The target is an ArsR family transcriptional regulator from Acetobacteraceae.

Target sequence: MSSAVRRALLEDRRWFVLDAIAQMADRRLNADIILMILRNMGRPAGVDDIREDLEHLEREGCVTLERMNVSPGRSLWVATLTAEGLQVRDNTREVPGVALRRPL

Starting nanobody, numbered sequentially along the chain: QLQLQESGPGLVKPSETLSLTCTVSGGSVSSIFSSWGWIRQPPGKGLEWIGDIFYDGFTIYNPSLENRVTISVDTSKNQFSLKLSSVTAADTAVYYCARHRFTKTGVPVDYVRGQGTLVTVSS

A model of the two together, with the target as the first chain:
Amino acid sequence: MSSAVRRALLEDRRWFVLDAIAQMADRRLNADIILMILRNMGRPAGVDDIREDLEHLEREGCVTLERMNVSPGRSLWVATLTAEGLQVRDNTREVPGVALRRPL
Amino acid sequence: QLQLQESGPGLVKPSETLSLTCTVSGGSVSSIFSSWGWIRQPPGKGLEWIGDIFYDGFTIYNPSLENRVTISVDTSKNQFSLKLSSVTAADTAVYYCARHRFTKTGVPVDYVRGQGTLVTVSS
């Protein structure tokens, strides 16, 4: 798989992460549900992939992350969409590493 | 009250498949907005998450184990199970089953864990 294709797939996935959170009434969603949504769309992803995406989106100001220890040995990340993140999802703001248009 | 009880062989030979069952009472494995999981604690080490199966059948596994792990549900017996293939001595641990509940937006509500069962991998 070429580096350009690999990059495009990554950027599309991050857009769908924002889209999943944006569809929630309070713009807040846990990472396990985000992963479930992506896989139901036929996009292969693992726990580490979603965590990497969310950390990137946090660095770019698109989400805030709450990292919770929900049980011994099990952490859960809850993402909240920022106003900037919604603009990126709506394609009215650009950040590195996120698709510039609604993916197919 | 919801209770979880692990069962299965306490001794498994290297290269074989470790198989455990969690029996759920006081609740249903089909309960909405729930996930049913396995965690383990090797002797002298911290807890390690293995994976979860969600109420709608979706599975999420620890990346370090996912090529060897299968979690499944038997709704007729109100049970869920763990299979871990190709075991080695490193898989010796106390194994726990657990239920996590969350809101429809995925915010954690509570957690319940079983008592644990020791599985030893040895010749």
């Amino acid at each position: 798989m070429s580096s350009a294709v690999r990059r495009a797939l990554l950027e599309d996935r991050r857009w769908f992460v924002l889209d999943a959170i944006a569809q929630m009434a309070d713009r807040r969603l846990n990472a396990d549900i985000i992963l479930m949504i992506l896989r139901n769309m036929g996009r292969p992803a693992g726990v580490d992939d979603i965590r990497e995406d969310l950390e990137h989106l946090e660095r770019e100001g698109c989400v805030t992350l709450e990292r919770m220890n929900v049980s011994p040995g099990r952490s859960l990340w809850v993402a909240t969409l920022t106003a900037e993140g919604l603009q990126v999802r709506d394609n009215t703001r650009e950040v590195p590493g996120v698709a510039l248009r609604r993916p197919l | 009250q919801l209770q979880l009880q692990e069962s299965g062989p306490g001794l498994v030979k290297p290269s074989e498949t470790l198989s455990l069952t969690c029996t759920v009472s006081g609740g249903s494995v089909s309960s909405i907005f729930s996930s049913w999981g396995w965690i383990r604690q090797p002797p002298g080490k911290g807890l390690e998450w293995i994976g979860d199966i969600f109420y709608d059948g979706f599975t999420i596994y620890n990346p370090s184990l996912e090529n060897r792990v299968t979690i499944s549900v038997d709704t007729s017996k109100n049970q869920f199970s763990l299979k871990l293939s190709s075991v080695t001595a490193a898989d010796t641990a106390v194994y726990y089953c657990a239920r996590h509940r969350f809101t429809k937006t995925g915010v954690p509500v509570d957690y319940v864990r079983g008592q644990g069962t020791l599985v030893t991998v040895s010749s």

All structures and outcomes here are computed predictions, and none has been tested in the lab.

## Trial 1: Two threonines

What happens when the nanobody takes Ile60Thr in CDR2 and Pro108Thr in CDR3?

Prediction: The modelled interaction gets weaker, so the starting design remains the parent, the best so far on which each trial builds. Its Ile60 rests against target Asp32, Leu35 and Val47, and its Pro108 against target Met68, Val70 and Leu76. Polar threonines may suit these mostly greasy patches poorly, but the variant cannot be placed reliably.

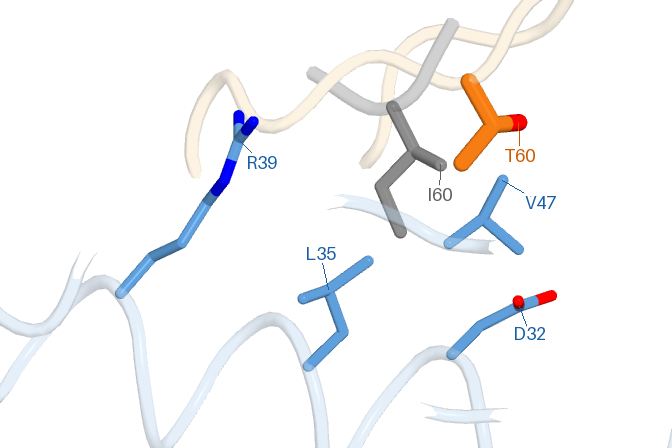
Ile60Thr, with the old side chain gray, the new one orange, and target Asp32, Leu35, Arg39 and Val47 blue. These views use one predicted model apiece and draw its polar contacts as dashes; the description keeps to bonds found in a majority of the models.

## Trial 2: Isoleucine at 100

What does His100Ile do in CDR3?

Prediction: Predicted affinity hardly changes, and the parent stays. Histidine hydrogen-bonds to target Ser71, while isoleucine leans on target Arg74 instead, perhaps an even trade.

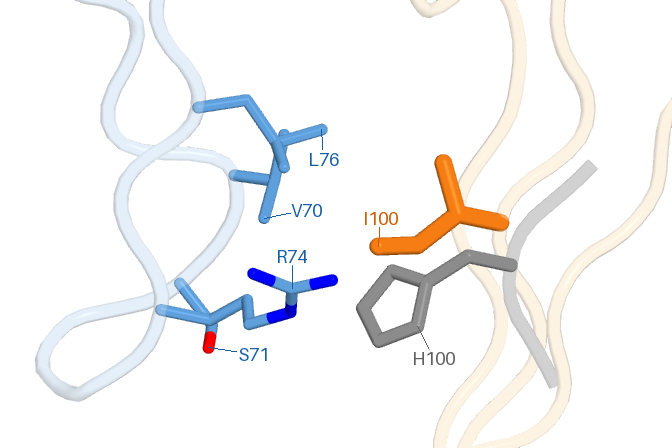
His100Ile with target Val70, Ser71, Arg74 and Leu76.

## Trial 3: Positions 60 and 111

How does Ile60His fare alongside Tyr111Ser in CDR3?

Prediction: The calculation disfavors the pair. Histidine brings polarity to the spot beside target Leu35 and Val47, and serine removes the ring lying against target Ser71 and Pro72. Either could cost nonpolar contact, though the new arrangement is uncertain.

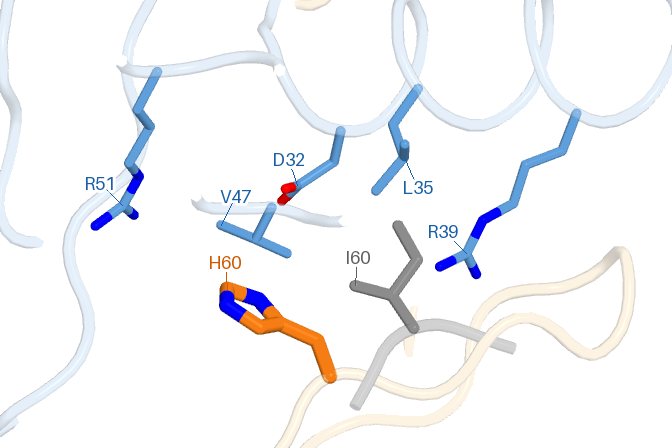
Ile60His with target Asp32, Leu35 and Val47.

## Trial 4: Positions 56 and 111

What if Tyr111Ser comes with Asp56Tyr in CDR2?

Prediction: Predicted affinity decreases. The parent's Asp56 only grazes target Met36, and no dependable structure shows what tyrosine does there. Losing the Tyr111 ring is a suspect shared with the previous trial, but neither trial isolates it.

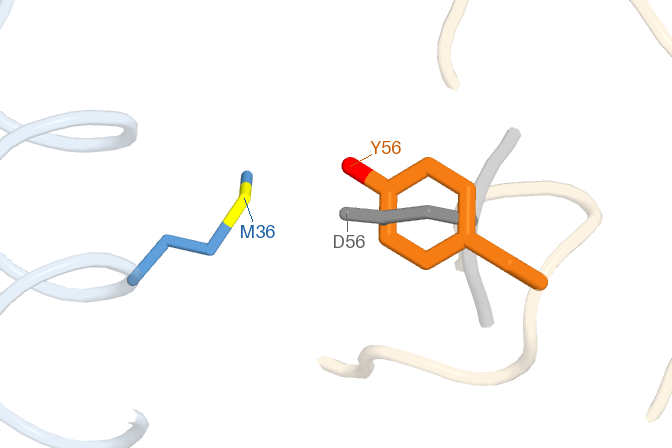
Asp56Tyr laid onto the parent's pose, with target Met36.

## Trial 5: Glutamate at 52

Does lengthening a CDR2 acid with Asp52Glu matter?

Prediction: The calculation has no clear preference, so Asp52 stays. It forms a salt bridge with target Arg74. Glutamate keeps the charge, but the model is too uncertain to say whether the bridge survives.

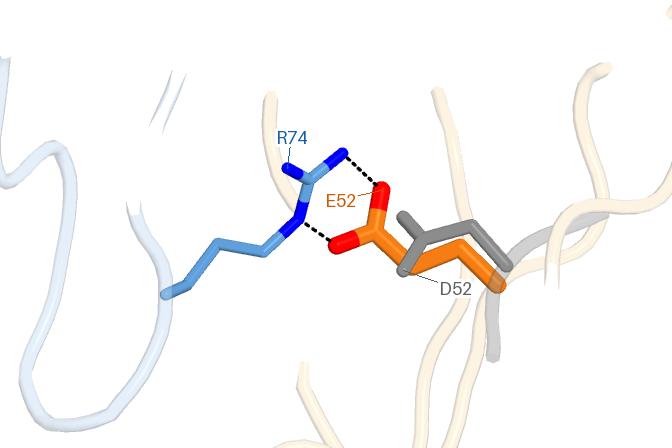
Asp52Glu with target Arg74.

## Trial 6: Phenylalanine at 111

What comes of removing a hydroxyl with Tyr111Phe?

Prediction: Modelled binding is about the same, and the swap is not kept. Phenylalanine retains a ring that could cover target Ser71 and Pro72, although its placement is unresolved.

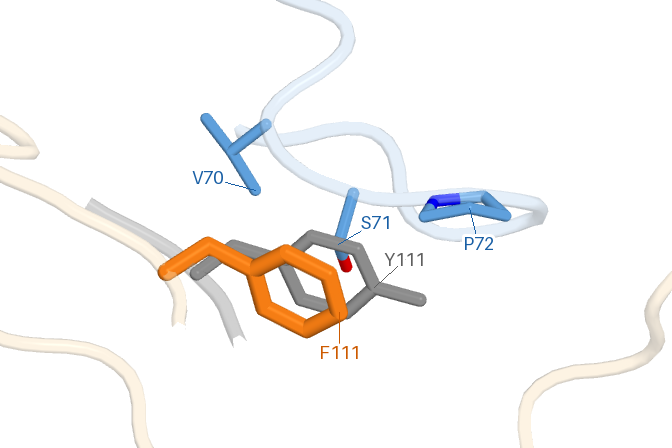
Tyr111Phe with target Val70, Ser71 and Pro72.

## Trial 7: Positions 52 and 58

How do Asp52Gln and Phe58Trp work together in CDR2?

Prediction: They are predicted to diminish binding. Neutral glutamine cannot form the salt bridge to target Arg74, and tryptophan adds bulk where Phe58 meets target Met36 and Arg39. Either may be responsible, and the variant has no trustworthy structure.

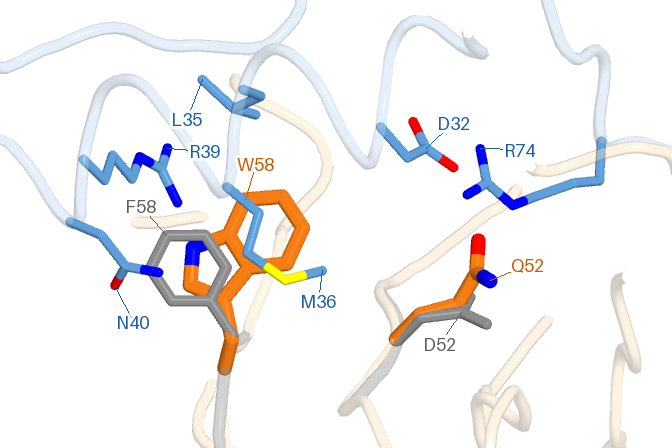
Phe58Trp and Asp52Gln laid onto the parent's pose, with target Met36, Arg39 and Arg74.

## Trial 8: Serine at 105

What does trimming a methyl group with Thr105Ser do in CDR3?

Prediction: Predicted affinity increases sharply, and this becomes the parent. Threonine only skims target Met24, Asp26 and the strand from Arg28 to Asn30, whereas serine makes a backbone-to-backbone hydrogen bond with Asn30. The unbranched residue probably lets the loop settle against that strand. Elsewhere, binder Phe102 gains contact with target Leu76, and binder His100 shifts its packing from target Ser71 to Arg74.

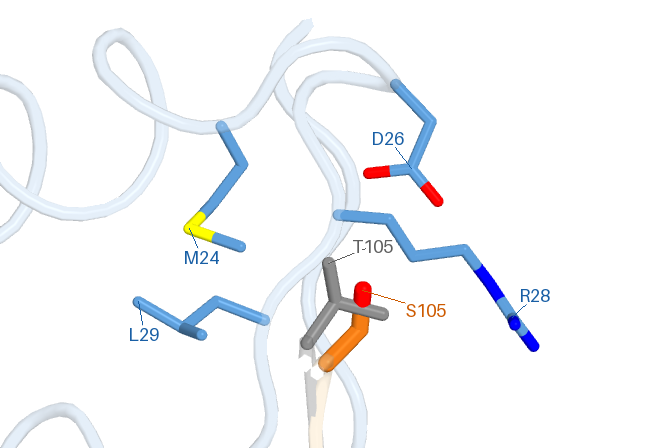
Thr105Ser with target Met24, Asp26, Arg28 and Leu29.

## Trial 9: Positions 32 and 54

What about Ile32Arg in CDR1 with Phe54Tyr in CDR2?

Prediction: The modelled interface improves, and both swaps carry forward. Tyr54 keeps the ring against target Asp32 and adds a hydrogen bond to it. Binder Ser105 gains a hydrogen bond to target Asp26, while binder Phe58 loses contact with target Arg39. Binder position 32 has no consistent contact before or after, making tyrosine the likelier contributor, though the effects are not separated.

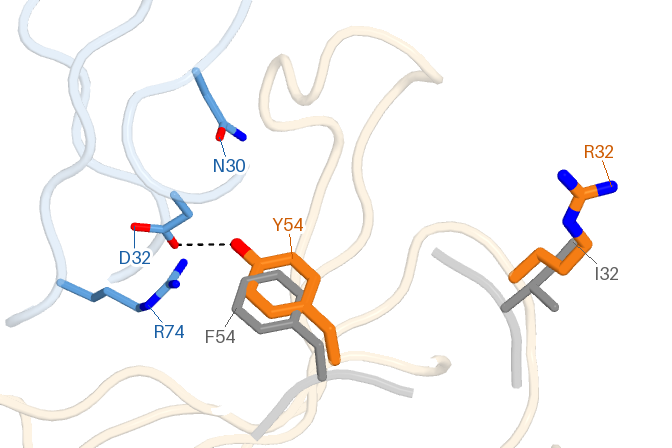
Phe54Tyr and Ile32Arg with target Asn30, Asp32 and Arg74.

## Trial 10: Positions 54 and 104

How does the parent respond to Tyr54His plus Lys104Tyr in CDR3?

Prediction: The modelled interaction gets much weaker. His54 scarcely reaches target Asp32, and the hydrogen bond disappears. Tyr104 settles against target Met24, which lysine only brushed, but that new contact does not rescue the pair.

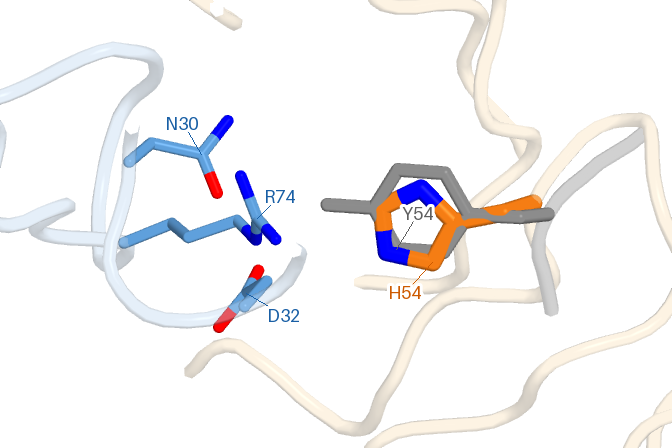
Tyr54His with target Asn30, Asp32 and Arg74.

## Trial 11: Tryptophan at 102

What does a larger CDR3 ring, Phe102Trp, bring?

Prediction: The swap is disfavored by the calculation. Tryptophan keeps phenylalanine's contacts with target Val70 and Leu76 and adds Arg74, so the contacts do not explain the decline.

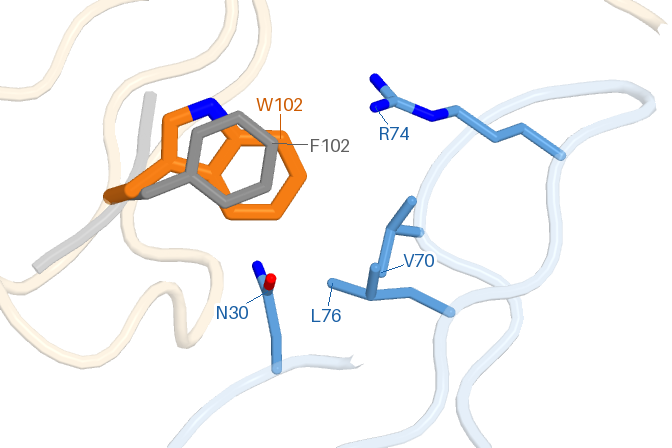
Phe102Trp with target Val70, Arg74 and Leu76.

## Trial 12: Revisiting 111

How does Tyr111Phe fare in the current parent?

Prediction: This time predicted affinity decreases. Both rings lie against target Ser71 and Pro72, and binder His100 gains packing with Ser71, leaving no obvious cause. A swap that is neutral in one parent need not be neutral in another.

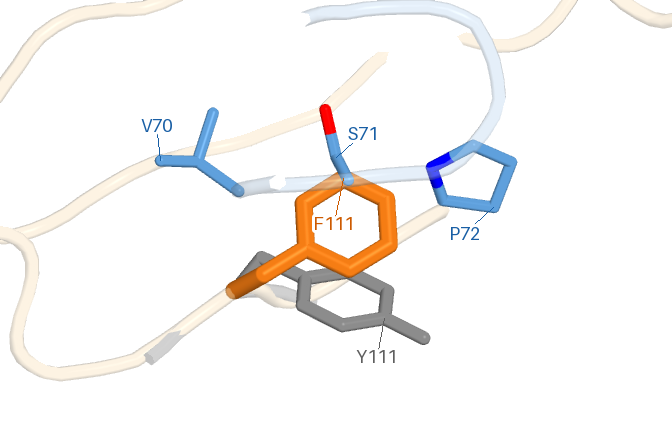
Tyr111Phe with target Val70, Ser71 and Pro72.

## Trial 13: Asparagine at 54

What follows from Tyr54Asn?

Prediction: The modelled interaction weakens greatly. Asparagine can hydrogen-bond, but may be too short to reach target Asp32 as tyrosine does. Its own contacts cannot be assigned with confidence.

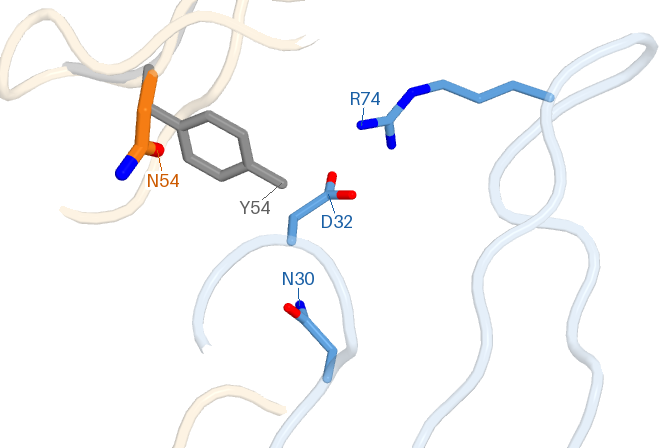
Tyr54Asn laid onto the parent's pose, with target Asn30, Asp32 and Arg74.

## Trial 14: Leucine at 35

What is the effect of Ser35Leu in the binder's CDR1?

Prediction: The modelled interface deteriorates markedly. Both residues only brush target Arg74, but other contacts shift. Binder Asp52 loses packing against Arg74 and binder Phe102 leaves target Leu76, while binder His100 gains a hydrogen bond to the target's Val70 backbone and binder Val107 meets target Val78. Leucine's bulk may be displacing its neighbors.

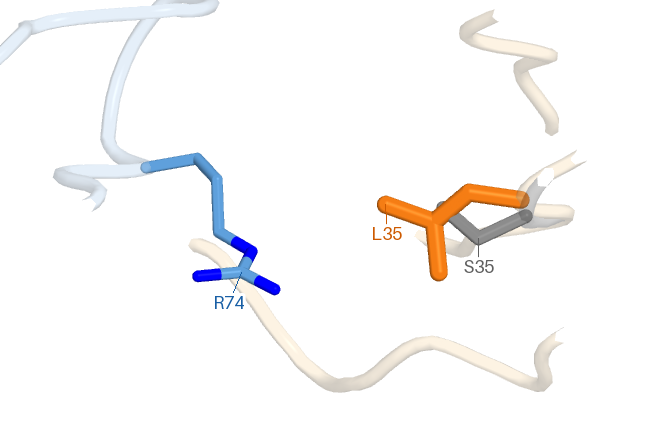
Ser35Leu with target Arg74.

## Trial 15: Glutamine at 111

Where does Tyr111Gln leave the design?

Prediction: It is predicted to diminish binding. Glutamine still touches target Ser71 but loses Pro72, suggesting that a flat aromatic ring is a better partner for the proline.

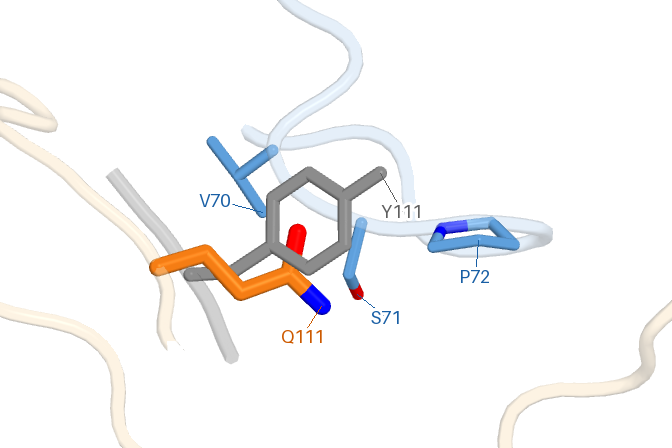
Tyr111Gln with target Val70, Ser71 and Pro72.

## Trial 16: Asparagine at 56

What happens when Asp56Asn removes a charge from CDR2?

Prediction: The swap is predicted to boost binding and joins the parent. Both side chains merely graze target Met36, so contacts offer no explanation. One possibility is less repulsion between this loop and the target helix carrying Asp32.

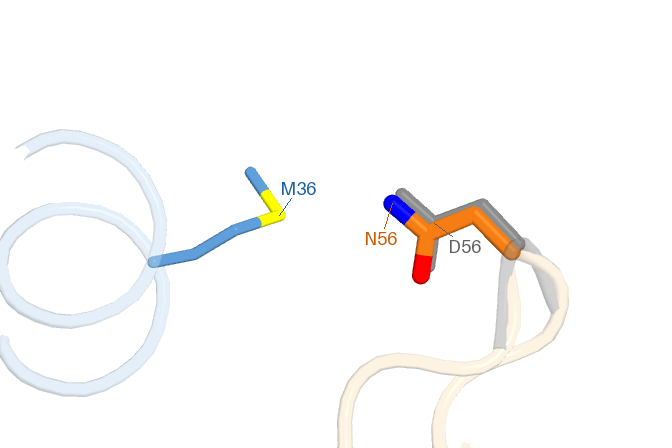
Asp56Asn with target Met36.

## Trial 17: Leucine at 54

How does an aliphatic replacement, Tyr54Leu, compare?

Prediction: Predicted affinity decreases steeply. Leucine gives up both packing and hydrogen bonding with target Asp32 and only skims target Met36, plausibly because it has nothing to offer an acid. In CDR3, Phe102 loses target Val70, while His100 and Pro108 gain packing with target Ser71 and Leu76, respectively.

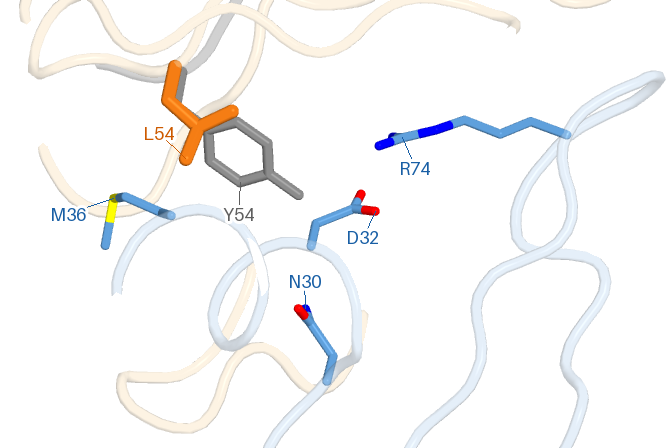
Tyr54Leu with target Asp32, Met36 and Arg74.

## Trial 18: Positions 52 and 56

What do Asp52His and Asn56Met do together?

Prediction: The modelled interface deteriorates. His52 hydrogen-bonds to target Asp32 and Arg74, and Met56 makes fuller contact with target Met36, but the salt bridge is gone. Among other shifts, binder Thr59 loses its backbone hydrogen bond to target Arg39, and binder Pro63 and Phe102 leave target Val47 and Val70, respectively. The new contacts apparently fail to cover these losses.

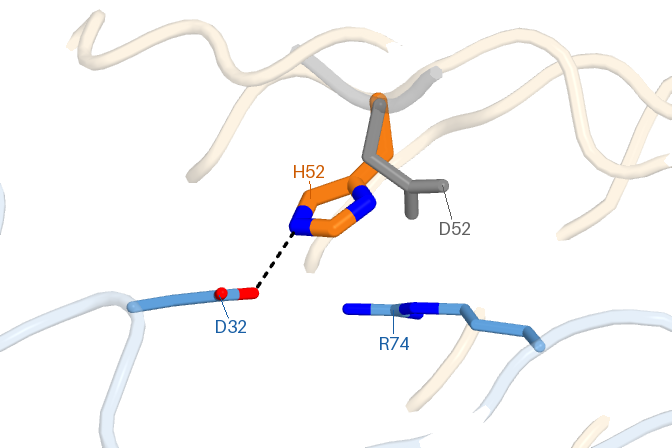
Asp52His with target Asp32 and Arg74.

## Trial 19: Positions 60 and 102

How does Ile60Leu fare with Phe102Tyr?

Prediction: The calculation disfavors the combination. Leu60 keeps target Asp32 and Leu35 but loses Val47, as does binder Pro63. Tyr102 keeps target Leu76 but loses Val70. Both swaps may fit their nonpolar patches less snugly, even though binder His100 and Pro108 gain packing elsewhere.

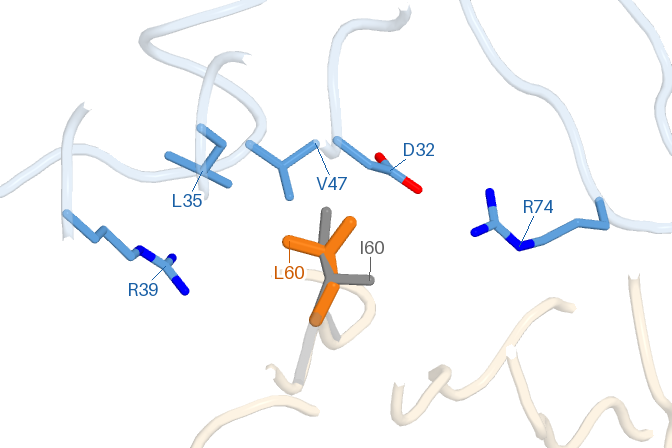
Ile60Leu with target Asp32, Leu35 and Val47.

## What this target wants

The best design comes from trial 16 and carries Ile32Arg, Phe54Tyr, Asp56Asn and Thr105Ser. Its interface is confidently modelled, and its predicted binding is far stronger than that of the start.

Final sequence: QLQLQESGPGLVKPSETLSLTCTVSGGSVSSRFSSWGWIRQPPGKGLEWIGDIYYNGFTIYNPSLENRVTISVDTSKNQFSLKLSSVTAADTAVYYCARHRFTKSGVPVDYVRGQGTLVTVSS

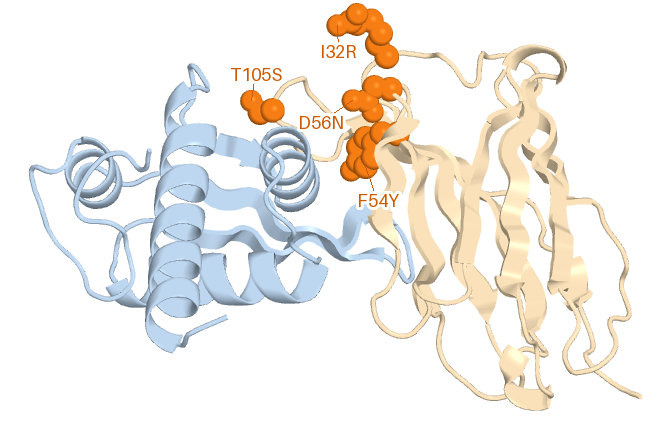
The final complex, with the target pale blue, the binder pale orange and side chains that differ from the start as orange spheres.

In CDR2, the predictions favor Tyr54, whose ring and hydroxyl suit target Asp32, and an acid at 52 opposite target Arg74. Neutral asparagine is preferred to aspartate at 56. Hydrophobic Phe58 and Ile60 cover the target's helical surface around Leu35, Met36 and Val47.

In CDR3, they favor a small serine at 105, which hydrogen-bonds to target Asp26 and, like binder Gly106, engages target Asn30 through its backbone. They also favor Phe102 against target Val70 and Leu76, and Tyr111 against target Ser71 and Pro72.

The calculations argue most strongly against asparagine or leucine at binder position 54 and leucine at 35. They also disfavor enlarging the ring at 102 or removing it at 111. Replacing Ile60 or neutralizing Asp52 looks risky too, though that evidence comes only from paired swaps.